Side-chain swaps in a minibinder against an anti-sigma factor antagonist

The target was an anti-sigma factor antagonist from Streptomycetaceae, possibly a single domain of it.

Target sequence: MAVNGNDFRTAVSRWDGQVTVAITGEIDLATAAELESRVKECLAHRPRRIDLDFAQVRFCDCSGAHTLERLHHQAQEEGVVLKVTDVRAPIVARLFDLSGLADLVDG

Starting binder sequence: MSEEEREKIIREIIKLRKQIISAKKIMIKLLKEIREAEGEGDEEDLEYLKKLYRRAEKFVKELAEKVEKLERSL

The predicted pose of the binder on its target:
Amino acid sequence: MAVNGNDFRTAVSRWDGQVTVAITGEIDLATAAELESRVKECLAHRPRRIDLDFAQVRFCDCSGAHTLERLHHQAQEEGVVLKVTDVRAPIVARLFDLSGLADLVDG
Amino acid sequence: MSEEEREKIIREIIKLRKQIISAKKIMIKLLKEIREAEGEGDEEDLEYLKKLYRRAEKFVKELAEKVEKLERSL
Repeated sequence: MAVNGNDFRTAVSRWDGQVTVAITGEIDLATAAELESRVKECLAHRPRRIDLDFAQVRFCDCSGAHTLERLHHQAQEEGVVLKVTDVRAPIVARLFDLSGLADLVDG
Repeated sequence: MSEEEREKIIREIIKLRKQIISAKKIMIKLLKEIREAEGEGDEEDLEYLKKLYRRAEKFVKELAEKVEKLERSL
């Protein structure tokens, strides 16, 4: 639960079989659930690719890592390419390395 | 409870336990990095590593409680 984390938000852009989910703020237990729900809605449209834009993500914990792994697995089962793009916060990159999620990151 | 329902609960328990193990492995790596950051005096890195550690610890506790509840339902 992110106390004082009221700036968490997502914005979805869809174009030509591709989806971008731009994420702002911190990903923790509560906001990871919100992110998962939004991405599952995108998966229901069966796009070729979903990019999770992390340019504005400042923090991600184990709850976030687990959620991303689960979404990646679901996307693979449905033939959808799911990638995380523009990881800029060093601590988020650190979490991805520690969690073994490097194959999820594009670039 | 049907046999199908029991199998679903057991699969969920196994899944949660795997997540706990993964988080604990991350915590072990974090402790090593915390010790290194302390030795180097890197206060900003130390603050972020400790935050990650606390969040991983909370995640493990919450999942362990969920496993206990599921086990009682069997």

All structures and binding outcomes described here were predicted by computation, and none was measured.

The first trial made the swap L52Y in the binder's second helix, where Leu52 lay against target Phe59 and Ile91. The variant was predicted to bind far worse than the starting design, and the swap was dropped. No reliable bound structure emerged. A rigid ring with a polar tip may not have fitted this hydrophobic site.

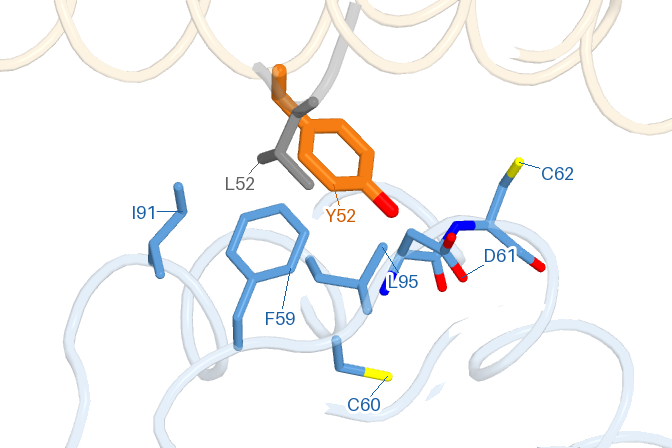
L52Y among target Phe59, Cys60, Asp61, Cys62, Ile91 and Leu95, with the old side chain in gray, the new one in orange and target residues in blue. Dashes in these pictures mark polar contacts in a single prediction; some don't hold up in repeat predictions, and the text doesn't count them.

Trial 2 combined E33Q/R55V. Binder Glu33, in the first helix, formed a salt bridge with target Arg94, while Arg55, in the second, paired with target Asp61 and rested on Phe59. Introducing these swaps sharply decreased predicted affinity, and neither was kept. The variant could not be placed with confidence. Losing charge pairing was a plausible cause, but the swaps' effects could not be separated.

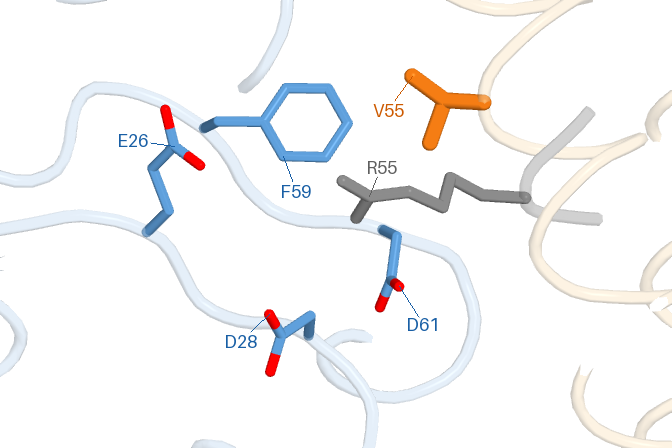
R55V beside target Glu26, Asp28, Phe59 and Asp61.

Trial 3 tested Q19E in the first helix, where binder Gln19 lay against target His66 and hydrogen-bonded to it. The predicted outcome was essentially no change in affinity, so the starting design remained the best design so far. Glu19 still touched His66 and gained a salt bridge to target Arg70, and binder Phe59 reached target Leu29. These gains perhaps only offset the lost hydrogen bond.

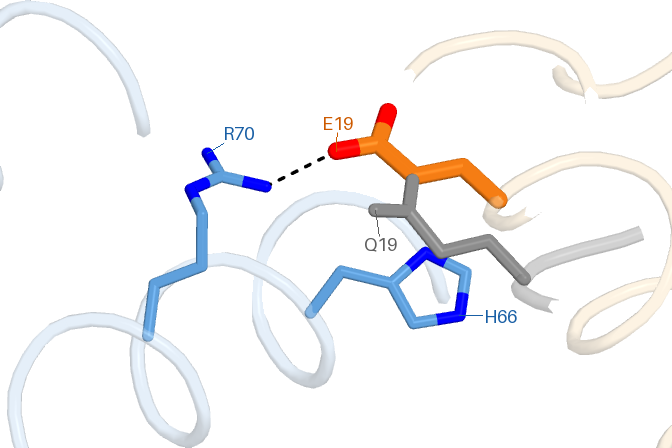
Q19E beside target His66 and Arg70.

Trial 4 paired I26E/E33Y in the first helix. Binder Ile26 packed against target Cys62 and Ser99, and Glu33 held the salt bridge to Arg94. The variant's affinity appeared lower in the prediction, and both swaps were discarded. Its binding position was uncertain. Burying a carboxylate in place of isoleucine could have been costly, as could losing the partner for Arg94.

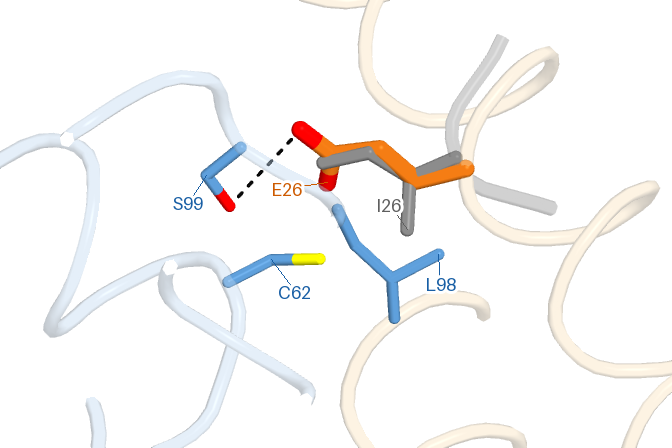
I26E beside target Cys62, Leu98 and Ser99.

Trial 5 made the swap E12D at a first-helix position with no lasting target contact. The variant was predicted to bind about equally well and was not carried forward. Asp12 also stayed clear of the target, so shortening this acidic side chain presumably mattered little.

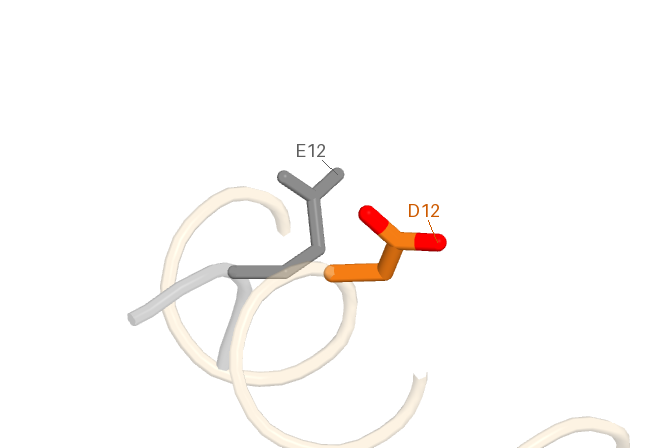
E12D, with no target residue near enough to be drawn.

Trial 6 introduced E33W alone, replacing the binder glutamate that paired with target Arg94. The swap greatly decreased predicted affinity and was rejected. No dependable complex was obtained. Tryptophan can stack against arginine but cannot balance its charge, and its bulk may have interfered as well. Like the paired swaps at this position, the result was consistent with a need for an acid here.

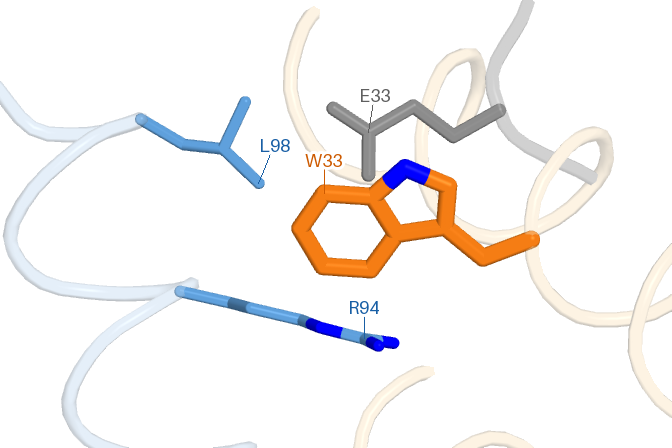
E33W beside target Arg94 and Leu98.

Trial 7 combined Y48L/L52M in the second helix. Binder Tyr48 touched target Ile91, and Leu52 touched both Ile91 and Phe59. The predicted outcome was a gain of affinity, and the variant became the best design so far. Leu48 still met Ile91, while Met52 kept leucine's contacts and extended to target Leu95. Binder Leu49 also came to rest on Ile91. Flexible methionine may have followed this hydrophobic surface in a way tyrosine could not, though neither swap was tested alone.

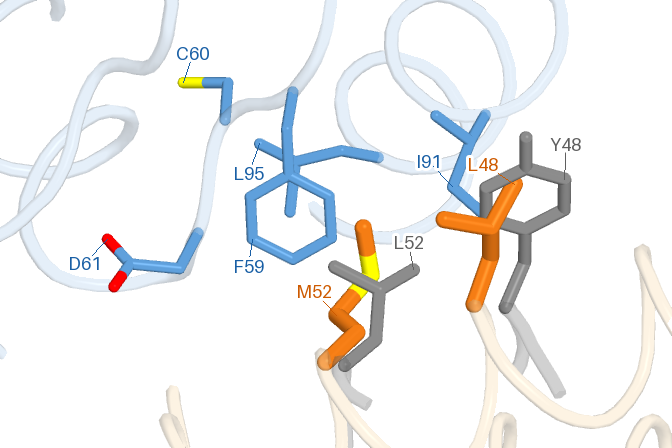
L52M and Y48L among target Phe59, Cys60, Asp61, Ile91 and Leu95.

Trial 8 applied L48E to the newly placed binder leucine, which lay on target Ile91. Modelled affinity seemed the same as that of the best design so far, and Leu48 was retained. Glu48 also touched Ile91. The position probably sat at the rim of the patch, where a side chain could pack with its stem and leave a charged tip in water.

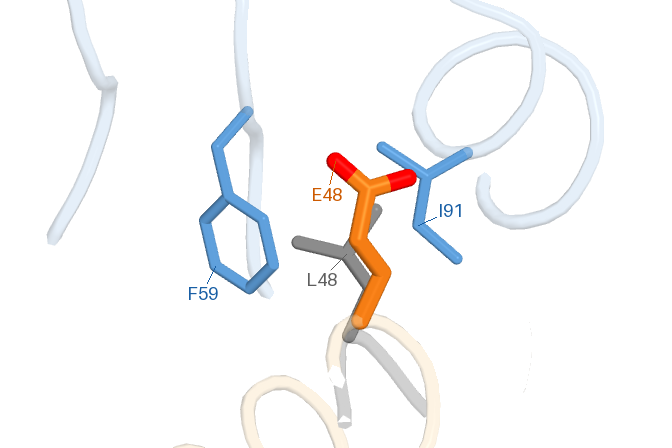
L48E beside target Phe59 and Ile91.

Trial 9 tested K58R at a second-helix position that did not consistently reach the target. The variant was expected to bind about as well as the best design so far and was set aside. Arg58 formed no stable contact either, as might be expected of a charge-preserving swap outside the interface.

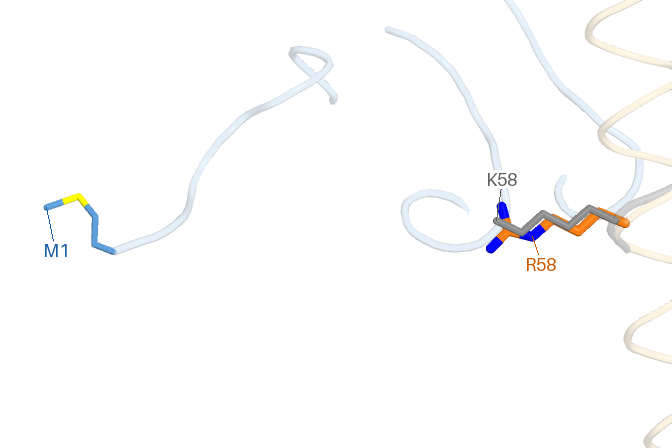
K58R, with target Met1 nearby.

Trial 10 returned to Q19E, now in the design carrying Y48L/L52M, where binder Gln19 touched target His66 without the earlier hydrogen bond. Introducing the swap increased predicted affinity, and it was carried forward. Glu19 stayed against His66 and formed a salt bridge with Arg70, although binder Ile26 lost a contact with target Leu98. Unlike in trial 3, there was no hydrogen bond to give up, which may explain why the same swap now brought a net benefit.

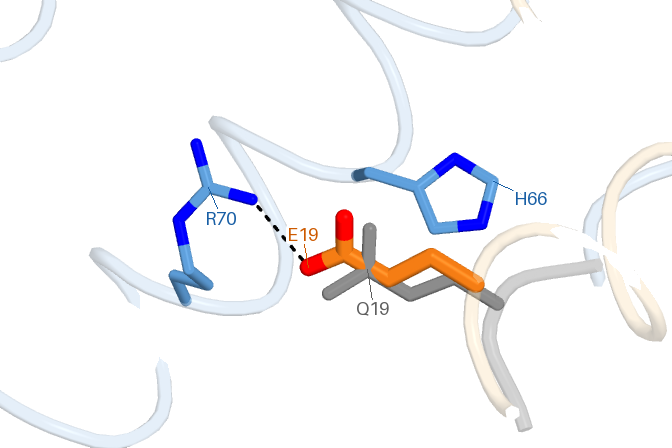
Q19E beside target His66 and Arg70.

Trial 11 combined K15Q/F59E. Binder Lys15, in the first helix, had no regular target contact, whereas binder Phe59, in the second, covered target Leu29, Cys62, Ser63 and His66. The prediction was a gain of affinity, and both swaps were adopted. Gln15 only grazed target Arg70. Glu59 still packed against Cys62 and Ser63, and it hydrogen-bonded to His66 and the Ser63 backbone. A carboxylate may have suited these polar groups better than a ring, and removing a positive charge near Arg70 may also have helped. Neither swap could be credited individually.

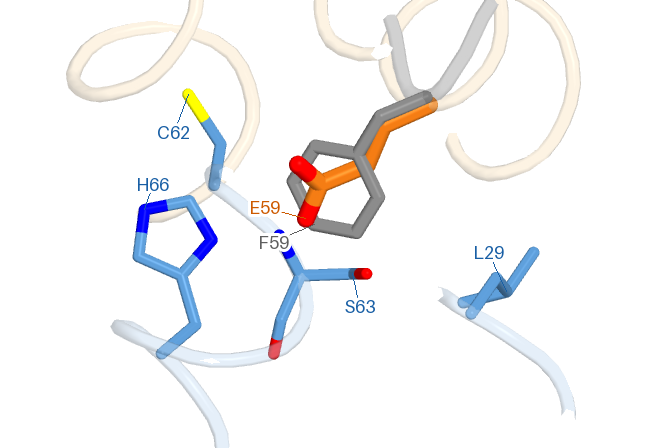
F59E among target Leu29, Cys62, Ser63 and His66.

Trial 12 made the swap K51M in the second helix, where binder Lys51 formed a salt bridge with target Glu26 and lay along target Phe59. Predicted affinity was lower than that of the best design so far, so Lys51 stayed. Met51 touched Ile91 instead, and nearby contacts shifted. Binder Met52 left Phe59 and met Arg94, Arg55 lost its salt bridge to Asp28 and its packing on Asp61, and Glu59 came close to the like-charged Asp61. Binder Ile26 regained Leu98, evidently without making up the deficit. The lysine probably helped hold this helix against the target's acidic loops.

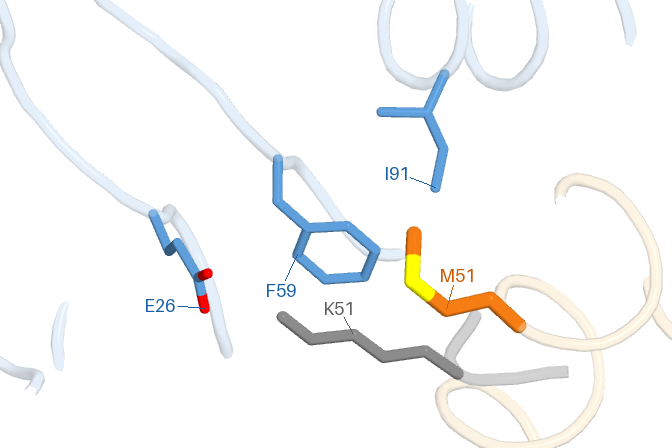
K51M beside target Glu26, Phe59 and Ile91.

Trial 13 tested E62Y further along the second helix, where binder Glu62 touched target Leu29. The variant was predicted to bind better and became the best design so far. Tyr62 lay against the same leucine, and binder Glu59 gained a further hydrogen bond to target Ser63. An aromatic ring likely made a better cover for leucine than a charged side chain did.

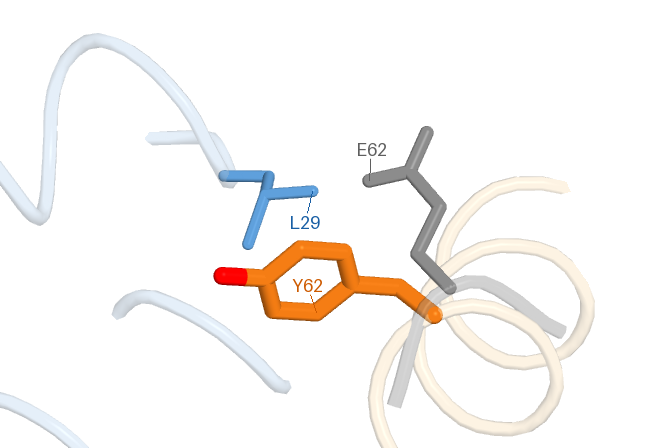
E62Y beside target Leu29.

Trial 14 paired A23L/R55I. Binder Ala23, in the first helix, lightly brushed target Cys62 and His66, and Arg55 formed salt bridges with target Asp28 and Asp61. Introducing the pair caused a large decrease in predicted affinity, and it was discarded. No trustworthy binding position was found. As in trial 2, a short branched side chain could not have replaced arginine's charge, but leucine might also have crowded the space around position 23.

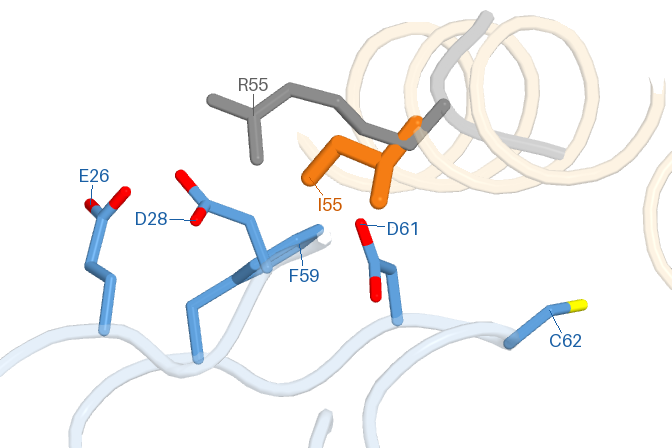
R55I laid onto the earlier design's pose, beside target Glu26, Asp28, Phe59, Asp61 and Cys62.

Trial 15 applied L63K to a second-helix binder leucine with no persistent target contact. The computed outcome was a gain of affinity, and the swap was kept. Lys63 sat near the like-charged target Arg70, binder Gln15 settled against that arginine, and Glu59 lost its recently added hydrogen bond to Ser63. These contacts did not readily explain the improvement.

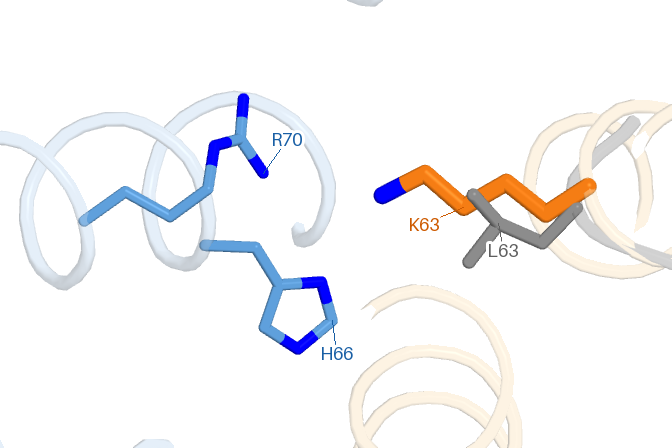
L63K beside target His66 and Arg70.

Trial 16 combined K25R/K29Q in the first helix. Binder Lys25 made no sustained target contact, while Lys29 lay on target Leu98 and hydrogen-bonded to its backbone. Predicted affinity appeared about the same, and the swaps were not retained. Arg25 remained off the target, and Gln29 kept the packing without the hydrogen bond, suggesting that this bond contributed little.

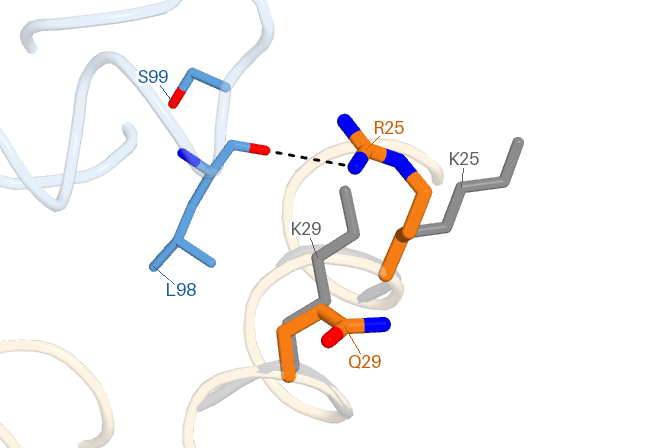
K29Q and K25R near target Leu98 and Ser99.

Trial 17 made the swap R17K at a first-helix position outside the interface. The variant was predicted to bind about equally well, and the best design so far was unchanged. Lys17 likewise had no steady target partner, so either basic residue seemed acceptable.

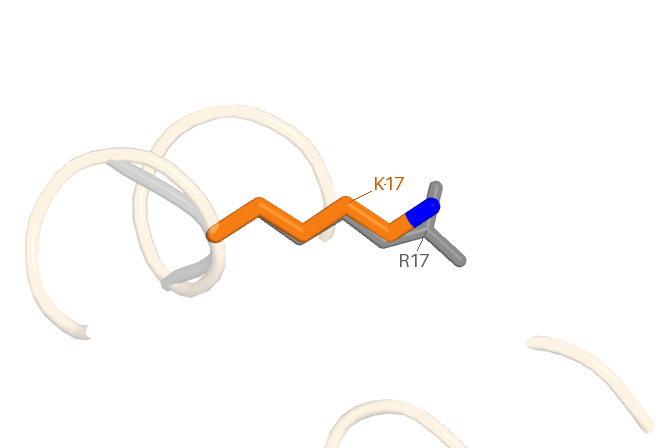
R17K, with no target residue close enough to be drawn.

Trial 18 tested E19M, replacing the binder glutamate that lay against target His66 and paired with Arg70. The swap markedly decreased predicted affinity and was dropped. Met19 still touched His66, and binder Glu59 recovered its hydrogen bond to Ser63, but the salt bridge was gone and neither Gln15 nor Lys63 remained near Arg70. Because uncharged glutamine had been tolerated earlier, the large loss may have reflected methionine's nonpolar tip, or a greater reliance on the acid once Lys63 was nearby.

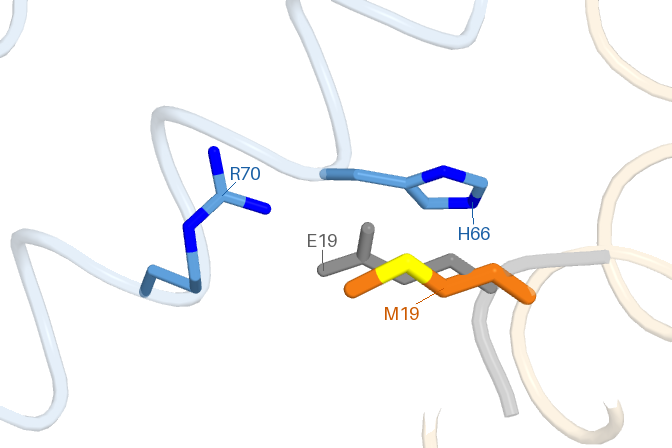
E19M beside target His66 and Arg70.

The best design overall came from trial 15 and carried K15Q/Q19E/Y48L/L52M/F59E/E62Y/L63K. It was predicted to bind far better than the starting design, with a confidently modelled interface.

Final binder sequence: MSEEEREKIIREIIQLRKEIISAKKIMIKLLKEIREAEGEGDEEDLELLKKMYRRAEKEVKYKAEKVEKLERSL

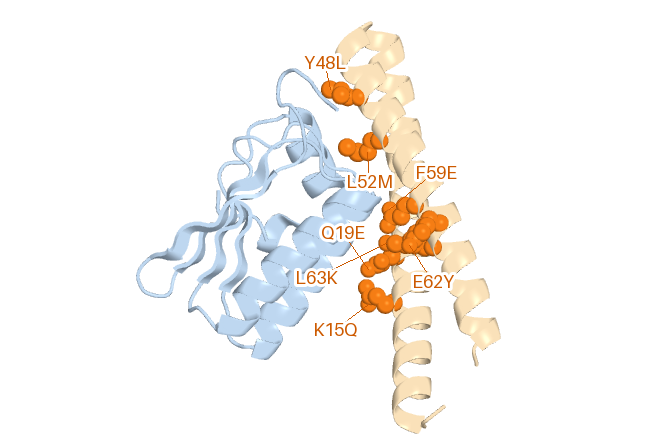
The whole final complex, with the target in pale blue, the binder in pale orange and the side chains that differ from the start as orange spheres.

Taken together, the predictions favored a hydrophobic center bordered by complementary charges. Target Phe59, Ile91 and Leu95 were best served by flexible methionine at binder position 52, accompanied by Leu48 and Leu49, although position 48 also accepted glutamate. Binder Ile26 and Leu30 covered target Leu98, with Ile26 also meeting Cys62 and Ser99, and an aromatic ring at binder position 62 suited target Leu29.

Around this center, the predictions favored long basic side chains at binder positions 51 and 55, facing target Glu26, Asp28 and Asp61. They favored acids at position 19 for target Arg70 and at position 33 for target Arg94, which also paired with the untested binder Asp45. Glutamate at binder position 59, introduced together with Gln15, offered hydrogen bonds to target Ser63 and His66. Lysine was preferred to leucine at binder position 63 for unclear reasons, while conservative swaps at positions 12, 17, 25 and 58 appeared to matter little.

The predictions argued against tyrosine at binder position 52 and against uncharged replacements for the salt-bridging Glu19, Glu33 and Lys51. Removing Arg55, placing a charge at position 26 and enlarging Ala23 also looked unfavorable, although each was tested only alongside another swap.